Side-chain requirements of a nanobody against a putative gamma-glutamylcyclotransferase

A site that mixes hydrophobic side chains, charged groups and exposed loop backbone poses a double problem: a binder must cover the nonpolar surface while replacing the hydrogen bonds that polar groups give up when water is displaced. The target here, a putative gamma-glutamylcyclotransferase from Bacteria candidate phyla, presents such a site to a 115-residue nanobody. All structures and binding effects described below come from computation rather than experiment.

Target sequence: MRGPSGNSRPCSVAGDDLLFVYGTLMRGFRLHALLEGRATYLTEATTPGLLFDLGSYPAALKSATGKIRGEVYRLADPGLWRALDSAEGSQYHREQAGIEQASGGRVGAYVYWYVGPLDGAVPIPGGDYRAHAPVRSIHHR

Starting nanobody: QVQLVESGGALVQPGGSLRLSCAASGFTVNDYVMRWYRQAPGKEREWVAGMNAGSDRTSYEDSVKGRFTISRDDARNTVYLQMNSLKPEDTAVYYCNVVVDKEYWGQGTQVTVSS

The predicted pose of the binder on its target:
């Protein structure tokens, strides 16, 4: 076996154009339109962390525990980052994290991590927003 | 056992500075999002600042931006809130907060800003 610098293993591959989404940007949810025509769905995936429902959309807390389910996209349009940053707001920070793909293997992808208040937030069991959110939101497309 | 113990609260004059400490045990502070809240008499508890796990990314409530700084000392497993340019409106009990398996709070430390 050959490593890039002797016995050390490579870190997770950072995809500068990869985005992991876990809430209203996922397929079938109201903000998914921001990705249409500008990003390509790749796979379902998970990343370590805790997911909470803030009422209008979820918040992912970076954590060594827990698991968040979501989707990985490749952004075709670098300008989309500015729109996503604006839509997420000042209490979310975009940082790369290790992503376990349903298709197999690990990649690096950007995640919007929440560092703001949790007053009134409801934990989302299993980090699975799709299972948590009612189908009702789909009817209001 | 997850435990958070705040300290450093004091009586200070307006314009003064104070550093609060939150000593944590039962978990590694770098692995979790750490937060400060405060509660003034007769008011609901309000979020003040947060710091992401494993990084220097922070966010602040608007009225404290530029005056307060959250930080972490991993060797001491401690989170700090540096408070500068203190105002009477900053008078409150200050609480440290973390979510591990559930939400945990410290007992709080009193900050009083009075002329």

Numbering is sequential along each chain and follows no antibody convention. In the starting model, the nanobody's CDR1 meets the target's strand residue Leu61 and loop residues Ser63 and Ala64, while CDR2 lies against the strand residues Lys62, His93 and Glu95. Both CDRs, together with framework residues Tyr37 and Trp47, engage the target loop from Val115 to Leu118. From CDR3, Val99 touches the target's Phe52 and Leu61. Each step makes a substitution in the nanobody and compares the result with the parent, the best design up to that point.

1. N52Y ranks far lower than the starting design. In the parent, Asn52 of CDR2 rests against the target's Lys62 and Val115 and forms a hydrogen bond with its Glu95. The tyrosine variant cannot be placed with confidence, so its contacts are unknown. A plausible inference is that a short amide fits here, whereas a phenol ring is too bulky and carries its hydroxyl beyond the carboxylate.

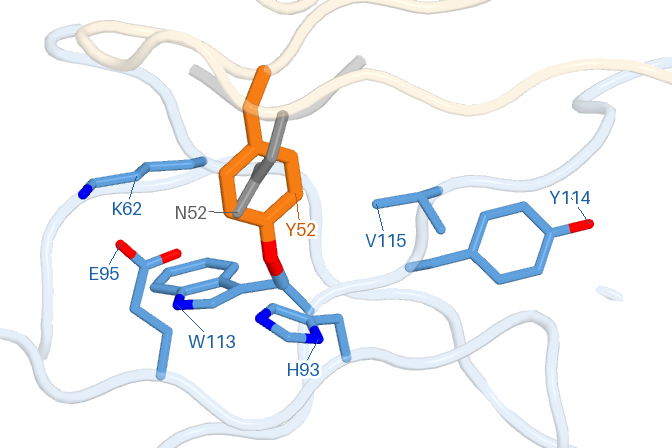
N52Y near target Lys62, Glu95 and Val115, with the old side chain gray, the new one orange and target residues blue. These views use one predicted model apiece and draw its polar contacts as dashes; the text counts only contacts that most of the models share.

2. R35Q is expected to hurt binding. Arg35, in CDR1, reaches the target loop, hydrogen bonding to the backbone of Gly116 and packing against Leu118. With glutamine, no reliable arrangement of the complex emerges. Glutamine can also donate hydrogen bonds, but it is shorter and may lack the reach and surface to serve both target residues.

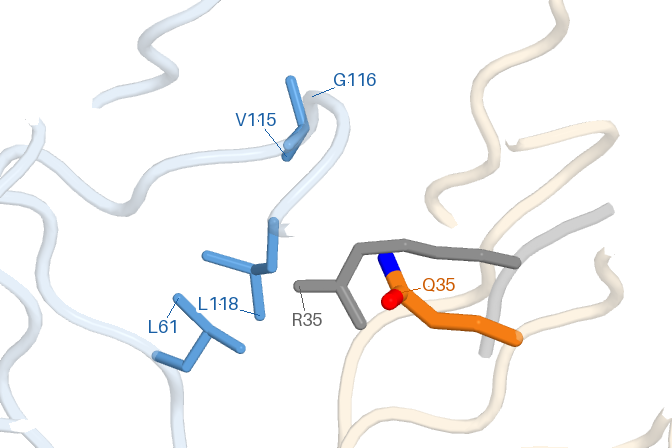
R35Q shown with target Val115, Gly116 and Leu118.

3. With V33G, predicted binding is reduced. Val33 of CDR1 contacts the target's Leu61 and Val115, joining a strand and a loop in one small hydrophobic cluster. The glycine variant has an uncertain binding mode. Removing the branched side chain presumably leaves a gap in this cluster and may also loosen CDR1.

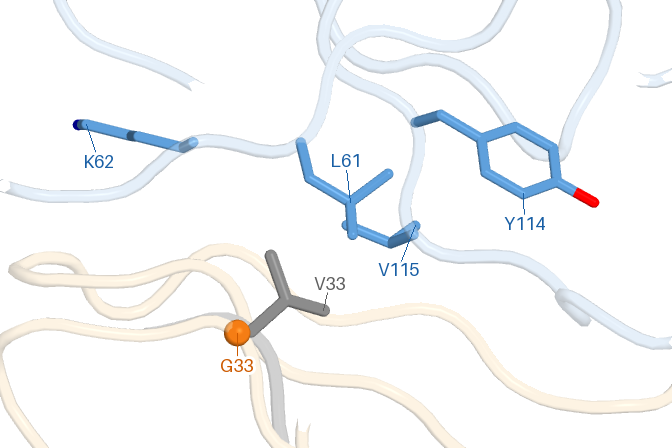
V33G shown with target Leu61 and Val115.

4. G50M scores below the parent. Gly50 in CDR2 only grazes the target's Val115, so a flexible hydrophobic side chain could in principle add packing. The methionine variant, however, yields no dependable complex. The space beside this glycine may be needed for the target loop to approach.

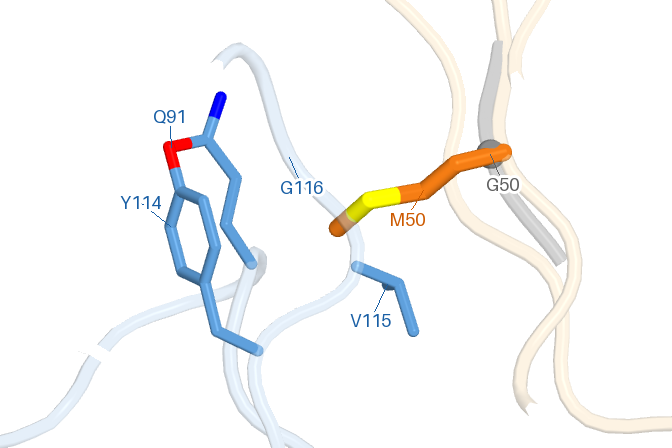
G50M overlaid on the parent's pose, near target Tyr114, Val115 and Gly116.

5. N52E is predicted to be harmful. It replaces the amide that hydrogen bonds to the target's Glu95 with a carboxylate, and the variant's position on the target is unresolved. Glutamate could pair with the target's Lys62, but it would probably repel Glu95 and cannot normally donate a hydrogen bond. Together with step 1, this suggests a need for a compact donor.

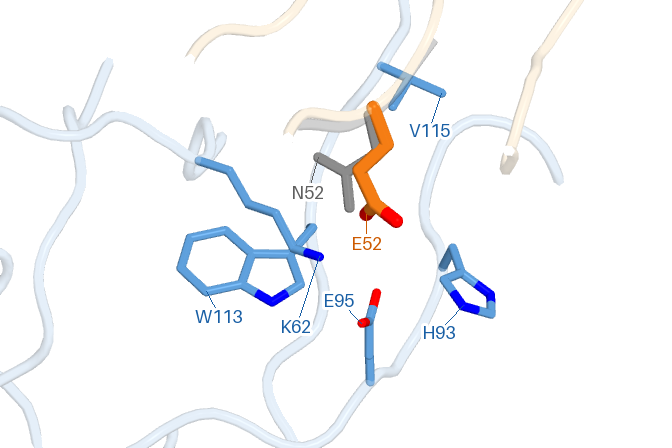
N52E shown with target Lys62, Glu95 and Val115.

6. R35Y ranks higher and becomes the new parent. Tyr35 preserves both of the arginine's interactions, the hydrogen bond to the Gly116 backbone and the contact with Leu118, and also packs against the target's Val115 and Gly116. Elsewhere, the nanobody's Ser59 comes against Val115, while its Val99 loses touch with Leu61. The ring probably covers this uncharged loop better than arginine does, and it offers a donor at a distance that glutamine may not reach.

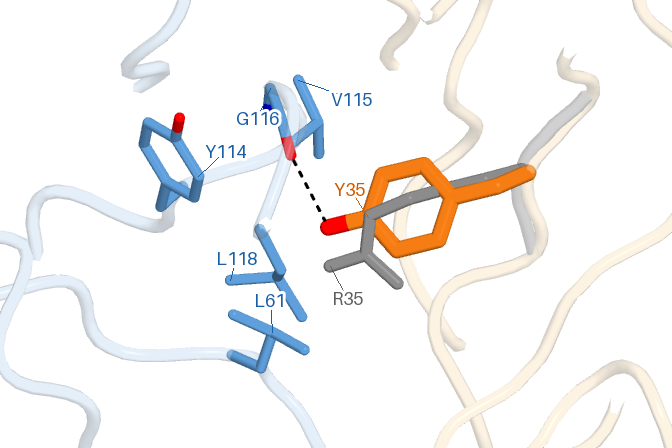
R35Y shown with target Val115, Gly116 and Leu118.

7. A53V scores far below the Tyr35 parent. The small Ala53 of CDR2 sits against the target's Lys62, and with valine the model no longer settles on a credible complex. Although a lysine's methylene chain can accept hydrophobic contact, valine branches close to the backbone and may crowd the lysine or distort CDR2.

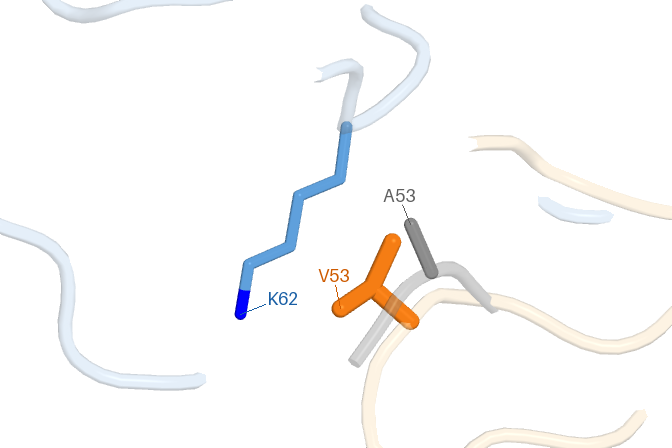
A53V overlaid on the parent's pose, beside target Lys62.

8. A53W also ranks far lower. An indole can lie favorably along a lysine, yet exchanging the alanine's modest contact with the target's Lys62 for this possibility gives no trustworthy binding mode. Since both a branched and an aromatic replacement fare poorly, limited room is the simplest interpretation.

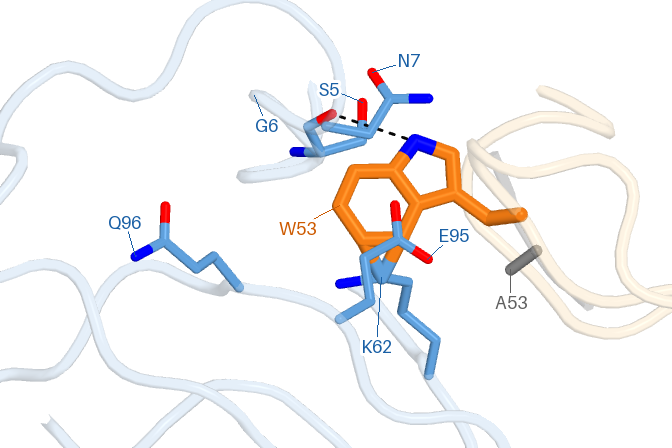
A53W shown with target Lys62, Glu95 and Gln96.

9. Predicted binding is sharply reduced by S59V. In this parent, Ser59 of CDR2 lies against the target's Val115, which might seem to suit a nonpolar residue. The valine variant is not reliably positioned, however. Valine adds bulk and removes a hydroxyl at a position that hydrogen bonded to the target's Ser90 backbone in the starting model, and either change could matter.

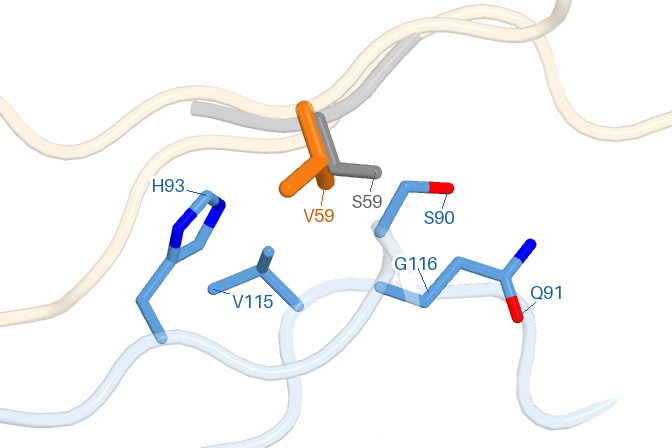
S59V overlaid on the parent's pose, near target Ser90, His93 and Val115.

10. D31N is expected to hurt greatly. Asp31 in CDR1 packs against the target's Ala64, and the two share a hydrogen bond between their backbones. Asparagine is almost the same size and could in principle keep both interactions, but the variant's placement is uncertain. The contacts do not explain this result, although the lost negative charge may contribute.

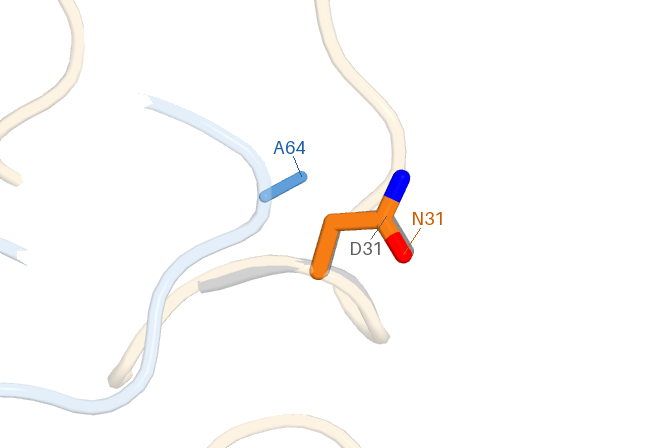
D31N overlaid on the parent's pose, beside target Ala64.

11. S59Y is predicted to be very harmful. Tyrosine retains a hydroxyl but mounts it on a large ring, where the parent has only a serine against the target's Val115. No well-defined complex results. Read alongside the valine variant, this suggests that the position needs a small side chain, and that a hydroxyl alone is insufficient.

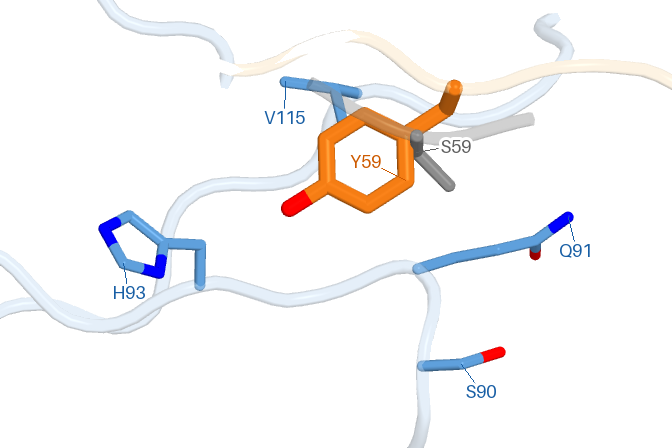
S59Y shown with target Ser90, His93 and Val115.

12. T58A ranks far higher and is carried forward with Tyr35. This CDR2 residue hydrogen bonds to the target's His93 through its backbone, and alanine keeps that bond. Nearby, the nanobody's Asn52 leaves Lys62 and its Arg57 loses a salt bridge with Glu95. Its Ser59 stops packing on Val115 and is now hydrogen bonded to His93 and the Ser90 backbone. The smaller side chain may let CDR2 settle more comfortably, but the contacts alone do not account for so large a gain.

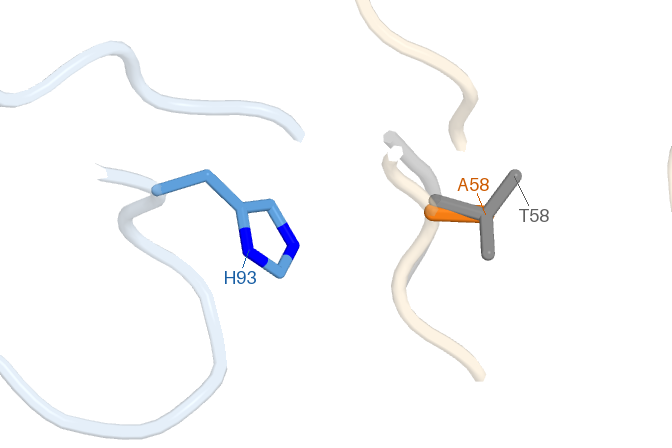
T58A shown with target His93.

13. G50K scores far below the new parent. A long, charged side chain replaces the glycine that lies just at the edge of contact with the target's Val115, and the complex becomes poorly defined. As with methionine, crowding is a likely cause, perhaps compounded here by burying a charge beside a nonpolar residue.

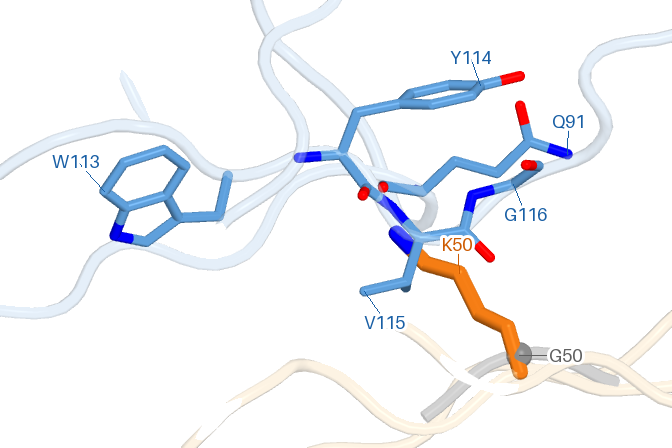
G50K overlaid on the parent's pose, near target Trp113, Tyr114 and Val115.

14. S59T ranks lower. The parent's serine hydrogen bonds to the target's His93 and Ser90 backbone, whereas threonine packs against His93 and Val115 and bonds to the Val115 backbone instead. At the same time, the nanobody's Val33 and Tyr35 both lose contact with Val115. One extra methyl group thus appears to redirect the hydroxyl and disturb the hydrophobic cluster, consistent with the size limit inferred from valine and tyrosine.

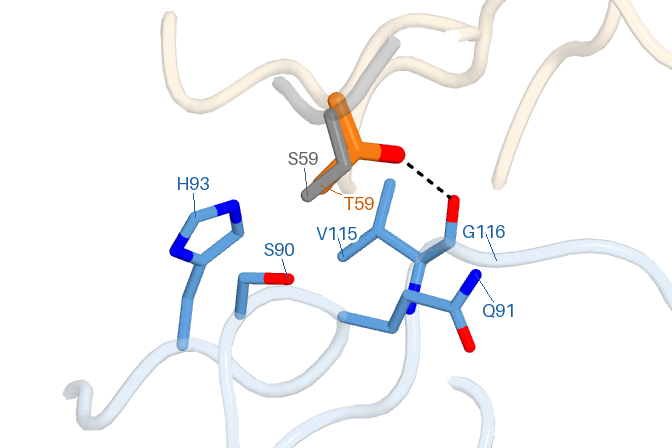
S59T shown with target Ser90, His93 and Val115.

15. With V33P, predicted binding is greatly reduced. Valine's contacts with the target's Leu61 and Val115 give way to an unresolved binding mode. Proline is nonpolar and similar in size, but its ring removes the backbone NH and restricts the chain. Like glycine, it probably fails to supply valine's combination of projecting methyl groups and strand-like geometry.

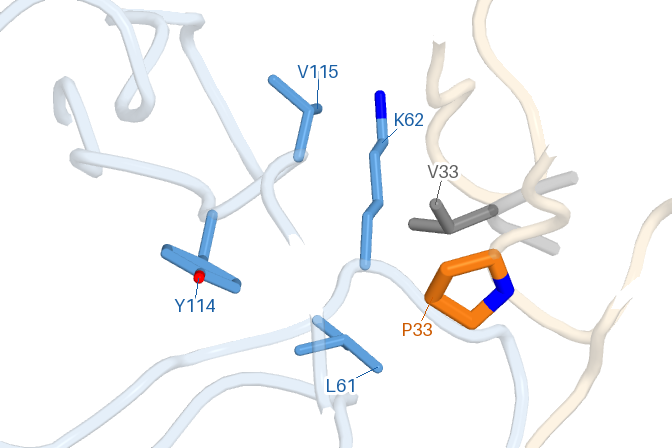
V33P shown with target Leu61 and Val115.

16. E103S is predicted to be helpful and joins Tyr35 and Ala58 in the parent. Neither glutamate nor serine at this CDR3 position makes a persistent contact with the target. The contact that changes is elsewhere, as framework Trp47 gains a hydrogen bond to the target's Val115 backbone. The benefit therefore seems indirect, perhaps arising from altered charge or CDR3 conformation.

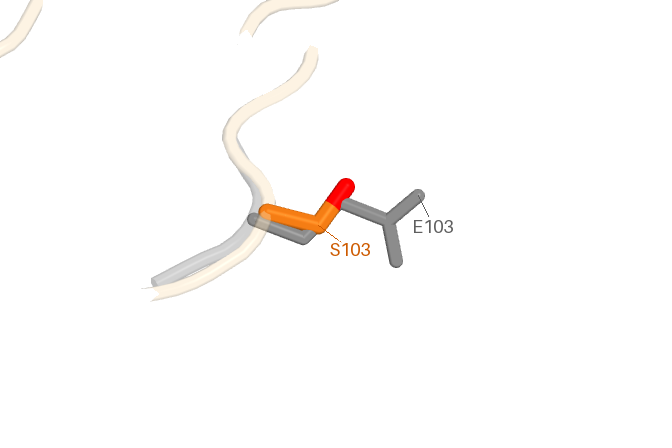
E103S, with no target residue near enough to be drawn.

17. V33P, now made in the Ser103 parent, again scores far below it. Valine still bridges the target's Leu61 and Val115 in that parent, and the proline variant again lacks a dependable placement. The change in CDR3 apparently does nothing to relax the requirement in CDR1.

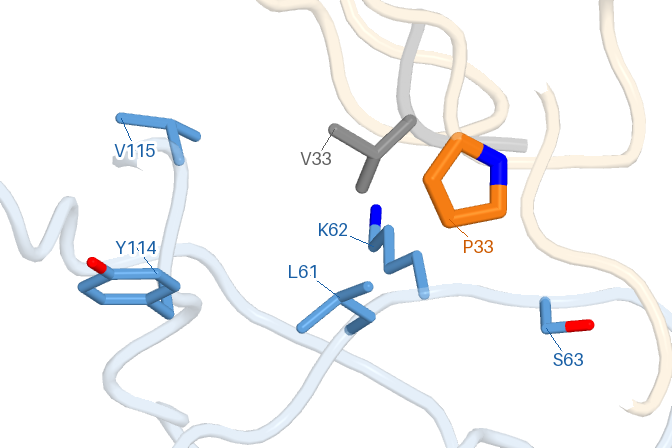
V33P in the Ser103 background, shown with target Leu61, Ser63 and Val115.

18. A58Q ranks far lower. Glutamine keeps the backbone hydrogen bond to the target's His93, and two contacts seen with threonine return: the nanobody's Arg57 forms its salt bridge with Glu95, and its Ser59 packs on Val115. However, its Val33 and Tyr35 lose their packing against Val115, and Trp47 loses its hydrogen bond to that residue. A side chain larger than alanine seems to shift how CDR2 sits, in this case at a cost that the salt bridge does not repay.

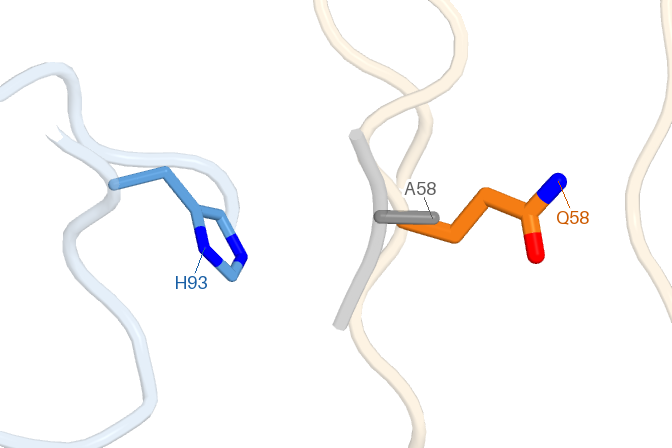
A58Q shown with target His93.

The best design overall is R35Y/T58A/E103S, obtained in step 16. It ranks far higher than the starting nanobody, and its interface is predicted with confidence.

Final nanobody: QVQLVESGGALVQPGGSLRLSCAASGFTVNDYVMYWYRQAPGKEREWVAGMNAGSDRASYEDSVKGRFTISRDDARNTVYLQMNSLKPEDTAVYYCNVVVDKSYWGQGTQVTVSS

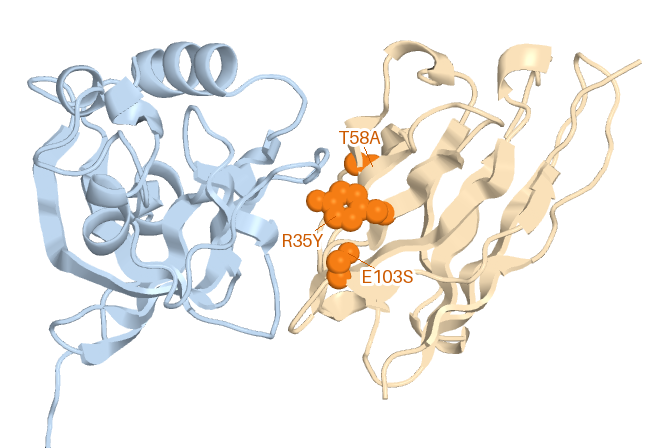
The whole final complex, with the target pale blue, the nanobody pale orange and the side chains that differ from the start as orange spheres.

The predictions favor a binder organized around the target's loop from Val115 to Leu118. On the nanobody, position 33 calls for a branched hydrophobic residue such as valine, spanning the target's Leu61 and Val115. Position 35 does best with tyrosine, which both covers the loop and hydrogen bonds to it. Framework Tyr37 and Trp47 add hydrogen bonds to the loop backbone, although neither was varied. At the target's Ala64, aspartate at position 31 is preferred to its amide.

Along CDR2, the predictions favor small residues: glycine at 50, alanine at 53 beside the target's Lys62, alanine at 58, and serine at 59 to bond with its Ser90 and His93. Position 52 suits a compact donor, asparagine, which shares the target's Glu95 with the nanobody's Ser55 and packs against Trp113 and Val115. Away from the interface, serine is preferred to glutamate at 103. The changes to avoid are added bulk at these CDR2 positions, a carboxylate facing Glu95, glycine or proline at 33, glutamine at 35, and new contacts gained at the expense of the packing around the target's Val115.